# Side-chain replacements in a nanobody designed against a DUF2513 domain-containing protein

The target was a DUF2513 domain-containing protein, or possibly one domain of it.

Target sequence: MQTDLEYLKGMLGVFIKAGGPLISANDLKKAGYEISSDKGLFHYYQLIERGYISNHFLEIGDPKKLGLTIGLNEIREWPANVRLTSSGQEFAETLQQKDVFEKLKTISDQPLSVLKDVGVELLKSYAKKKFGLSD

Starting nanobody, the binder, numbered sequentially along its chain: QVQLQESGGGLVQPGGSLRLSCAASGFLFRLYALRWYRQAPGEEREFVAFIGFFNRTTNYADSVKGRFTISRDNGKNTLYLQMNSLKPEDTAVYFCVARFFDEPDSWGQGTQVTVSS

The two are predicted to dock like this:
């Protein structure tokens, strides 16, 4: 399965648009991003691996603490309280800016860490141009 | 619009070495995919080497693999081509090429490399 950057933008958008600091797997599912589905799990694992998602105790890296129950033959969701880490927030913001997102789609086969670093650099460049800043 | 200027070409004996440089200006250098191409007289332009974003992925034409090394210094906005074990068939004008995502390629003016006794 290949990374779908449009899917990631939508999934991370649920965190960005939330009225509070925490969401759950139920909020993601209601928005169409079921993290126990094949597509949802593939993308959610990448976010976990990069430390972009944490729970309300700021724990990262463990799917069981981040809304997944993992068995031999099935994966189920539970409504853990989850949030974007600072790195996850940075990545999500790169996907929300239209011009940055369109550029990142042309290199969506790159690792998420590369997409984030490139996206942050593009955001800085566009901010400099918008506010008349130069070198 | 990125501007590219190659240097370091010249005359060298077979088996010798040269290092080409390509200075780039006025842009986000680390975000460009960079290439070297070459063109011998009467021939079409030929791919030589590629280096991706942030010094990541490299690829080489089979004819230069193991002899040539592409590199970049993002701090100096400079692309390099180290050419070792040079052969007469490496004689060509060498071009650096930069591509920013889906935008058209930018080409340098080229530098002549001549491998002859």
């Amino acid at each position: 399965m290949q990374t779908d950057l449009e899917y990631l933008k939508g999934m991370l958008g649920v965190f960005i648009k939330a009225g509070g600091p925490l969401i759950s797997a139920n909020d993601l599912k209601k928005a169409g991003y079921e993290i126990s589905s094949d597509k949802g799990l593939f993308h959610y694992y990448q976010l976990i691996e990069r430390g972009y998602i944490s729970n309300h105790f700021l724990e990262i890296g463990d799917p069981k603490k981040l809304g997944l129950t993992i068995g031999l033959n099935e994966i189920r969701e539970w409504p853990a309280n989850v949030r974007l880490t600072s790195s996850g927030q940075e990545f999500a913001e790169t996907l929300q800016q239209k011009d940055v997102f369109e550029k990142l789609k042309t290199i969506s086969d790159q690792p998420l860490s590369v997409l984030k670093d490139v996206g942050v650099e593009l955001l800085k460049s566009y901010a400099k141009k918008k506010f008349g800043l130069s070198d | 619009q990125v501007q590219l200027q190659e240097s370091g070409g010249g005359l060298v004996q077979p088996g010798g070495s040269l290092r080409l440089s390509c200075a780039a200006s006025g842009f986000l250098f680390r975000l460009y995919a960079l290439r070297w191409y070459r063109q011998a007289p009467g021939e079409e332009r030929e791919f030589v080497a590629f280096i991706g974003f942030f010094n990541r992925t490299t690829n080489y034409a089979d004819s230069v693999k193991g002899r040539f090394t592409i590199s970049r210094d993002n701090g100096k906005n400079t692309l390099y081509l180290q050419m070792n074990s040079l052969k007469p068939e490496d004689t060509a004008v060498y071009f650096c090429v930069a591509r920013f995502f889906d935008e058209p390629d930018s080409w340098g003016q080229g530098t002549q490399v001549t491998v002859s006794s």

All structures and binding outcomes described here were predicted computationally, and none was measured experimentally.

## Phe53Asn

Under Phe53Asn, the interface was predicted to become weaker. Phe53, in the binder's CDR2 loop, had rested against target Ile107, whereas the asparagine variant could not be placed reliably on the target. A small polar amide is probably a poor substitute for a ring beside an aliphatic side chain. The starting design remained the running best.

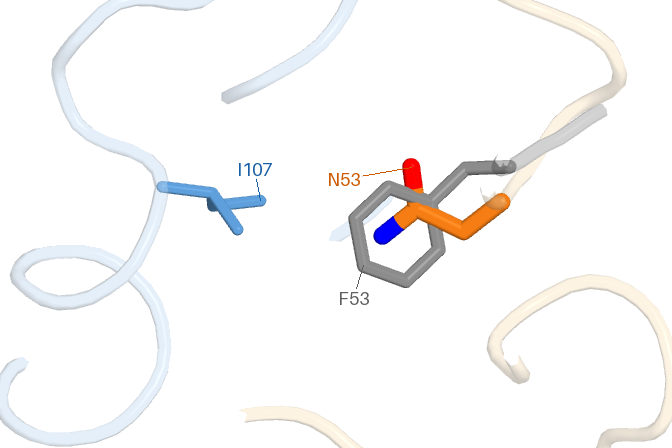
Phe53Asn beside target Ile107, with the variant laid onto the earlier pose, the old side chain in gray, the new one in orange and target residues in blue. Only one of the repeated predictions is pictured each time, with dashes for its possible hydrogen bonds; the text goes by what most predictions agree on, which may be fewer bonds.

## Phe100Val

In this model, Phe100Val appeared to leave the binder worse at binding, and it was dropped. Phe100, in CDR3, had only grazed target Lys103 and Leu122, yet the valine variant had no dependable bound structure. Such marginal contacts hardly explain the result, although a short, β-branched residue may have suited the loop poorly.

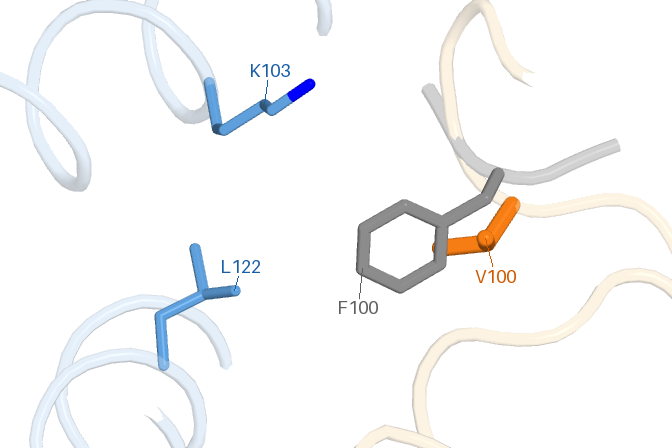
Phe100Val with target Lys103 and Leu122.

## Glu103Phe

With Glu103Phe, the binder was expected to bind much more tightly, and this design became the running best. Glu103 in CDR3 had formed a salt bridge with target Lys103; the phenylalanine lay instead against target Ser125 and Tyr126. Covering that helical surface was plausibly worth more than the ion pair, particularly as binder Asp102 also paired with the lysine.

The pose shifted too, so the gain may not have been purely local. In CDR1, Arg30 gained a salt bridge to target Asp117 and Tyr32 a hydrogen bond to target Glu121, while binder Leu31 left target Leu122 and binder Phe101 left target Ile107.

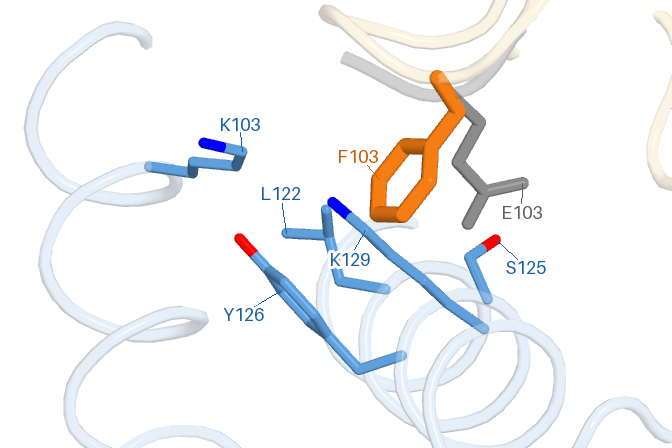
Glu103Phe with target Lys103, Leu122, Ser125, Tyr126 and Lys129, the old binder laid onto the new pose.

## Leu31Ala

The computation for Leu31Ala gave tighter binding, and the replacement was carried forward. The CDR1 leucine had pressed against target Asp117, Val118 and Glu121, whereas alanine only brushed Val118. Binder Leu28 now reached target Asp117 and Val118, and binder Phe54 reached target Ile107, although the Arg30 salt bridge to Asp117 and the Tyr32 hydrogen bond were lost. Removing a bulky hydrophobic group from between acidic residues may have let its neighbours settle more closely.

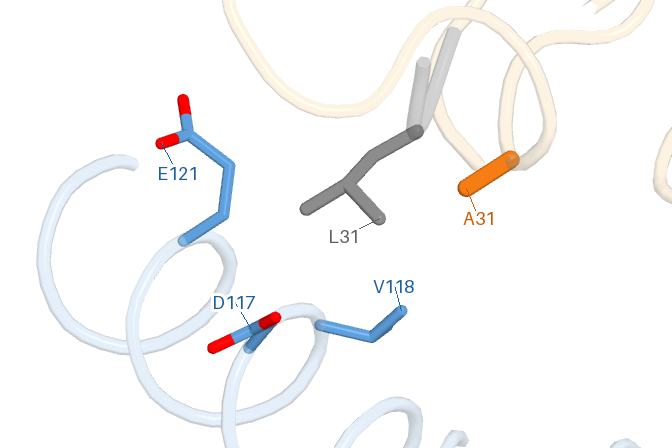
Leu31Ala with target Asp117, Val118 and Glu121.

## Phe101Met

Swapped into the running best, Phe101Met severely impaired predicted binding and was not kept. The CDR3 ring had lain against target Lys103, Val118 and Leu122, of which methionine retained only Leu122. In CDR2, Phe54 lost target Ile107 and Arg56 lost its hydrogen bond to the backbone of target Thr106. The return of the polar contacts of binder Arg30 and Tyr32 did not compensate. This site seemed to need a broad, rigid ring, which a flexible hydrophobic chain could not imitate.

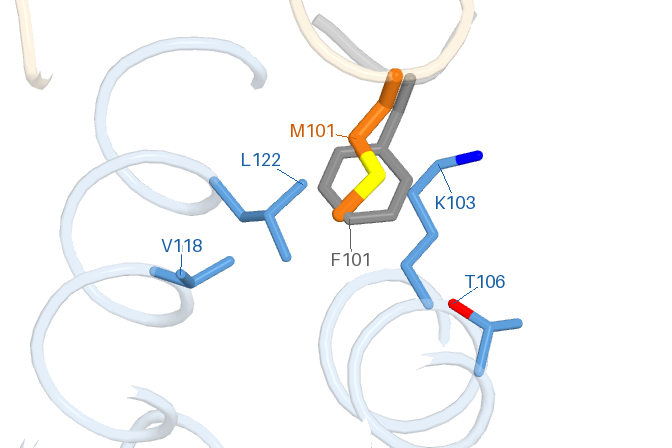
Phe101Met with target Lys103, Thr106, Val118 and Leu122.

## Leu28Ile

Judged from the prediction, Leu28Ile made little difference to binding, and the running best stood. Leucine at this CDR1 position had touched target Asp117, Val118 and Glu121; its isomer kept Asp117 and Val118 but lost Glu121. The exact branching of the side chain apparently mattered little here.

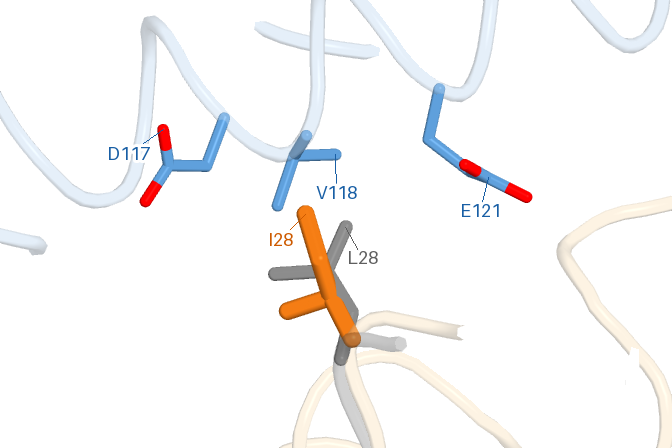
Leu28Ile with target Asp117, Val118 and Glu121.

## Asp102Trp

Under Asp102Trp, the modelled interface became far weaker, and the design was set aside. The CDR3 aspartate had formed a salt bridge with target Lys103. Tryptophan spread across target Asp99, Val100, Lys103 and Leu122 and hydrogen-bonded to Ser125, but binder Phe103 lost its hold on target Tyr126. The added surface probably could not repay both the loss of the remaining acidic partner of Lys103 and the disturbance of the adjacent ring.

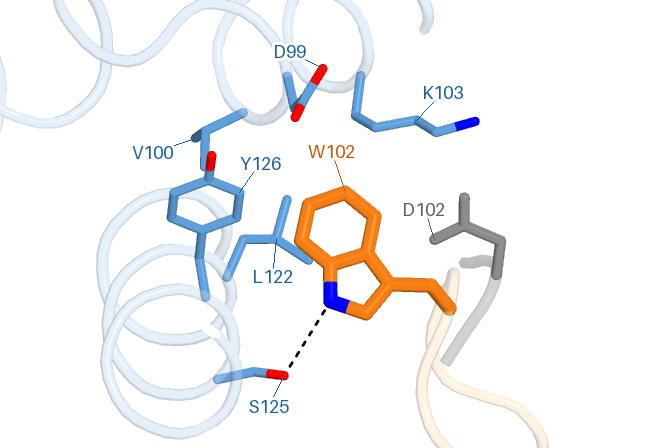
Asp102Trp with target Asp99, Val100, Lys103, Leu122, Ser125 and Tyr126.

## Leu28Ile/Phe29Ile/Phe101Met

In this model, Leu28Ile/Phe29Ile/Phe101Met appeared to make binding much worse, and none of the replacements was retained. No trustworthy pose emerged to compare with the former contacts of binder Leu28 and Phe101 around target Val118. Phe101Met had been very damaging alone and Leu28Ile neutral, making the methionine a likely contributor. Phe29 in CDR1 had made no stable contact with the target, and the effect of replacing it could not be separated.

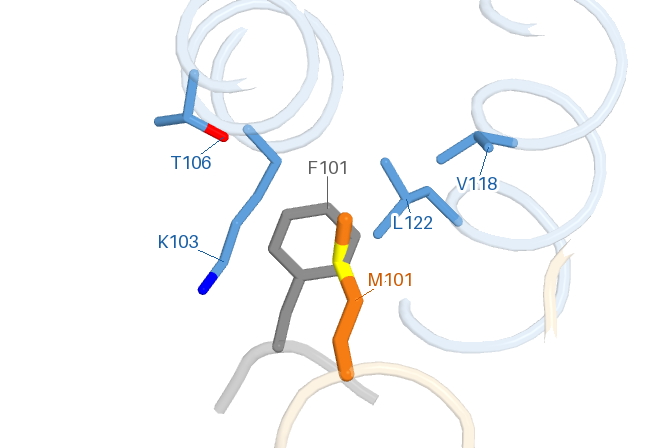
Phe101Met, from the combined replacement, with target Lys103, Thr106, Val118 and Leu122.

## Phe27Val/Leu28Ile/Phe101Met

With Phe27Val/Leu28Ile/Phe101Met, the binder was expected to bind less tightly, so the running best was unchanged. In CDR1, Phe27 had rested on target Asp117, whereas valine merely skimmed Glu121, and Ile28 again kept only Asp117 and Val118. Binder Met101 touched target Lys103 but neither Val118 nor Leu122, while binder Phe103 gained target Lys129. The loss was consistent with a need for the ring at position 101, though the contacts did not explain why it was milder than with Phe101Met alone.

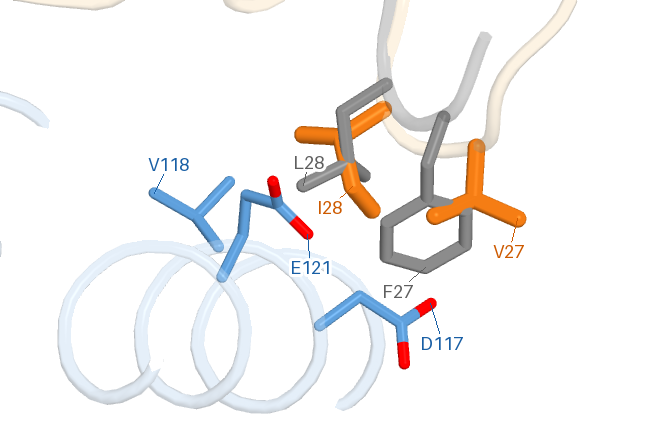
Leu28Ile and Phe27Val with target Asp117, Val118 and Glu121.

## Phe103Trp

Binding computed for Phe103Trp was weaker, and phenylalanine was kept. The indole preserved the contacts with target Ser125 and Tyr126 and extended to Lys103 and Leu122, but binder Phe100 came away from target Val118. The larger ring may have reached further at the expense of the fit of the rest of CDR3.

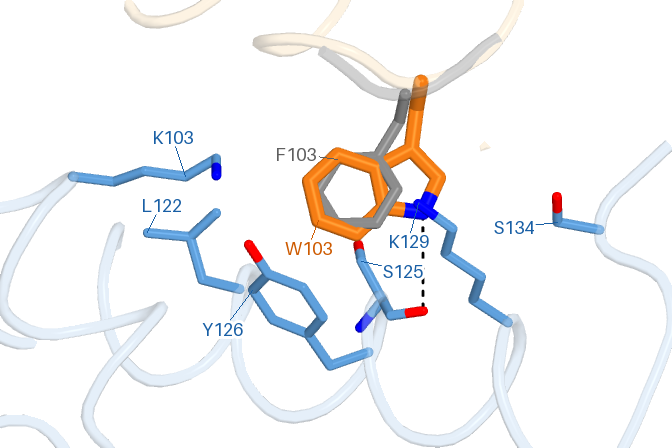
Phe103Trp with target Lys103, Leu122, Ser125, Tyr126, Lys129 and Ser134.

## Leu28Gln

Introduced into the running best, Leu28Gln left predicted binding essentially unaltered and was not adopted. Like leucine, glutamine lay against target Asp117, Val118 and Glu121, and its backbone added a hydrogen bond to Glu121. Binder Tyr32 also bonded to that glutamate, and binder Ala31 sat more firmly on target Val118. These additions brought no net benefit, but the tolerance of an amide suggested that position 28 need not be hydrophobic.

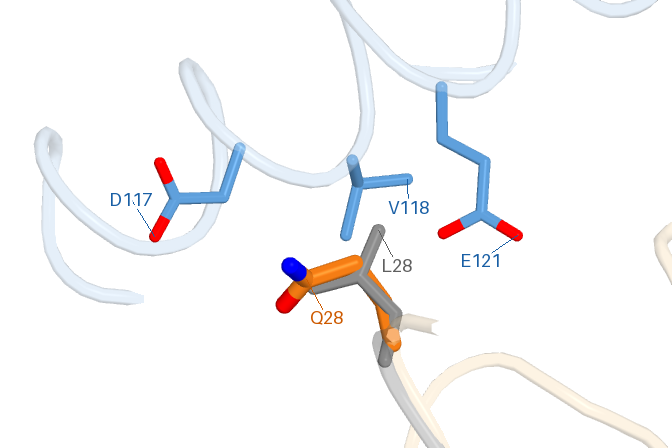
Leu28Gln with target Asp117, Val118 and Glu121.

## Phe103His

On the evidence of the model, Phe103His was a loss for binding, and it was discarded. Histidine kept the contact with target Ser125 but not that with Tyr126, presumably because its smaller, more polar ring covered the site less well. Together with the tryptophan result, this suggested that the site preferred a nonpolar ring of phenylalanine's size.

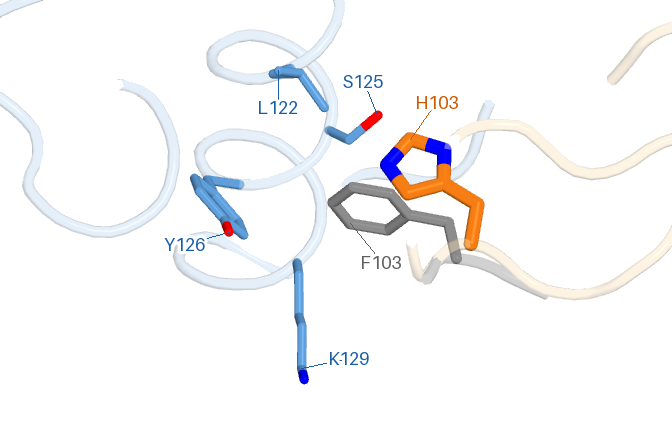
Phe103His with target Leu122, Ser125, Tyr126 and Lys129.

## Phe54Asp

Under Phe54Asp, the predicted interface weakened, and the running best was retained. The CDR2 phenylalanine had covered target Ile107, Gln110 and Val114, whereas aspartate made no lasting contact, and binder Arg56 lost its bond to the backbone of target Thr106. Renewed contacts from binder Arg30, Tyr32 and Phe100 did not make up the deficit. A short, charged side chain was probably ill suited to this largely nonpolar patch.

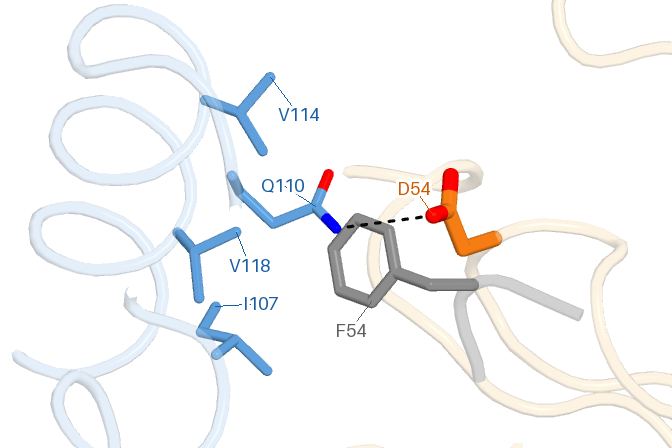
Phe54Asp with target Ile107, Gln110, Val114 and Val118.

## Phe101Leu

In this model, Phe101Leu appeared to leave the binder far worse at binding, and it was rejected. Where phenylalanine had spanned target Lys103, Val118 and Leu122, the leucine variant yielded no reliable complex. As with methionine, hydrophobicity alone seemed insufficient without the size and flat face of the ring.

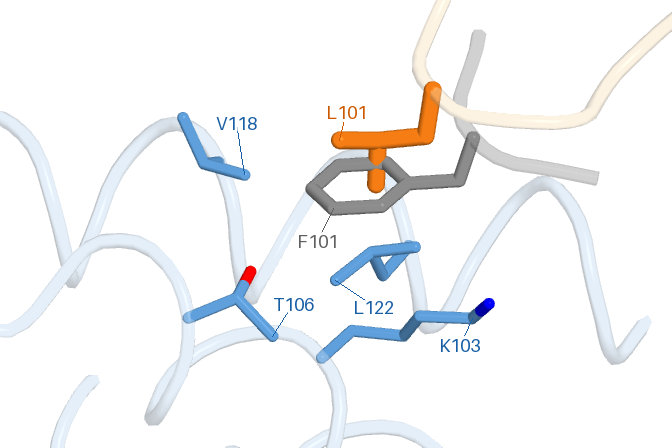
Phe101Leu with target Lys103, Thr106, Val118 and Leu122.

## Leu28Tyr

With Leu28Tyr, the binder was expected to bind less tightly, and leucine stayed. Tyrosine touched target Asp117 and Val118 but lost Glu121, while binder Tyr32, Phe100 and Phe103 gained contacts with target Glu121, Ser125 and Lys129, respectively. Isoleucine had lost Glu121 without penalty, so the contacts did not account for the outcome. The ring may simply have been too bulky for a position that accepted medium-sized residues.

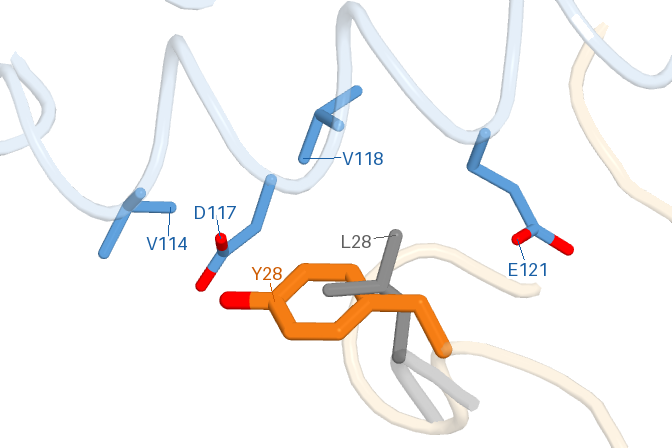
Leu28Tyr with target Val114, Asp117, Val118 and Glu121.

## Leu28Ile/Arg56Gly/Phe100Leu

The computation for Leu28Ile/Arg56Gly/Phe100Leu indicated tighter binding, and the design became the running best. Binder Ile28 lay against target Asp117, Val120 and Glu121, leaving Val118, and its backbone hydrogen-bonded to Glu121. Gly56 gave up the arginine's hydrogen bond to the backbone of target Thr106, its contact with Ile107 and its salt bridge with Asp109. Leu100 kept the phenylalanine's contacts with target Glu121 and Leu122 but released Val118.

Elsewhere, binder Phe54 left target Ile107 and Gln110, while binder Arg30 hydrogen-bonded to the side chain and backbone of target Ser113 and regained its salt bridge with Asp117. Loosening CDR2 may have allowed CDR1 to engage more fully. No single replacement could be credited, however, and Leu28Ile alone had been neutral.

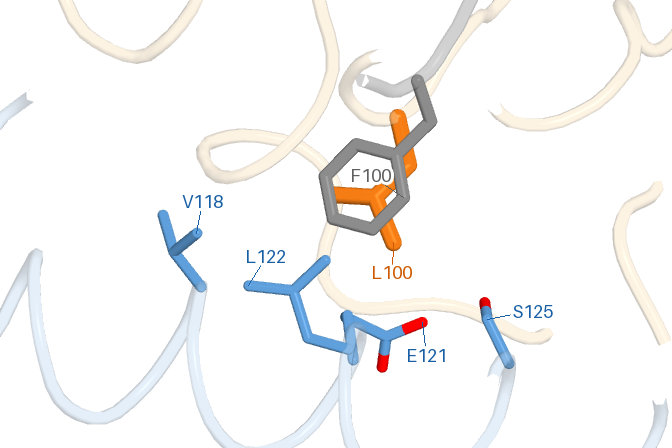
Phe100Leu, from the combined replacement, with target Val118, Glu121, Leu122 and Ser125.

## Tyr32His

Placed in the running best, Tyr32His greatly impaired predicted binding and was not kept. The CDR1 tyrosine had both leaned on target Glu121 and hydrogen-bonded to it, and the histidine variant had no credible pose. Histidine can also donate a hydrogen bond, but it may have been too short to stand in for the phenol.

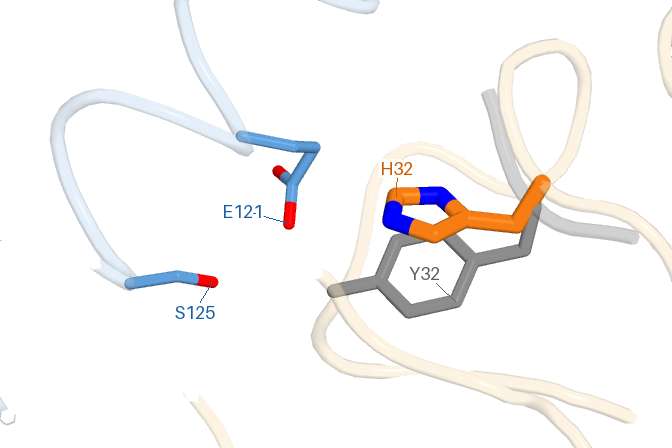
Tyr32His with target Glu121 and Ser125, the variant laid onto the earlier pose.

## The final design and the preferences of the target

The best design overall carried Leu28Ile/Leu31Ala/Arg56Gly/Phe100Leu/Glu103Phe. It was predicted to bind far better than the starting nanobody, through a confidently modelled interface.

Final sequence: QVQLQESGGGLVQPGGSLRLSCAASGFIFRAYALRWYRQAPGEEREFVAFIGFFNGTTNYADSVKGRFTISRDNGKNTLYLQMNSLKPEDTAVYFCVARLFDFPDSWGQGTQVTVSS

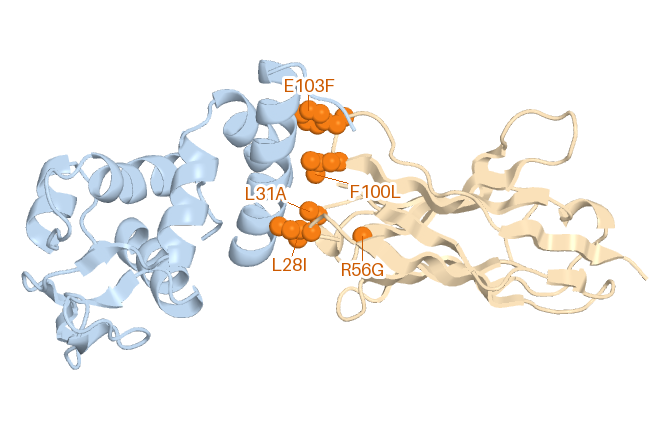
The final complex, with the target in pale blue, the binder in pale orange and the side chains that differ from the start as orange spheres.

The predictions favoured a binder that covered the target's mostly helical surface with well-fitted rings and met its charged residues with polar partners. In CDR3, they favoured Phe101 against target Lys103, Ile107, Val118 and Leu122, Asp102 paired with target Lys103, and Phe103 on target Leu122, Ser125 and Tyr126. In CDR2, they favoured Phe53 and Phe54 over the patch formed by target Ile107, Gln110, Pro111, Val114 and Val118. In CDR1, they favoured Tyr32 bonded to target Glu121, a small residue at position 31 and a medium-sized one, polar or not, at position 28. Binder Arg30 engaged target Ser113 and Asp117 but was never varied, and Gly56 and Leu100 were supported only in combination.

The predictions disfavoured aliphatic or flexible substitutes at binder position 101, small polar residues at 53 and 54, valine at 100, histidine at 32 or 103, and larger rings at 28, 102 or 103. Additional contacts did not by themselves improve predicted binding, particularly when they came at a neighbouring residue's expense.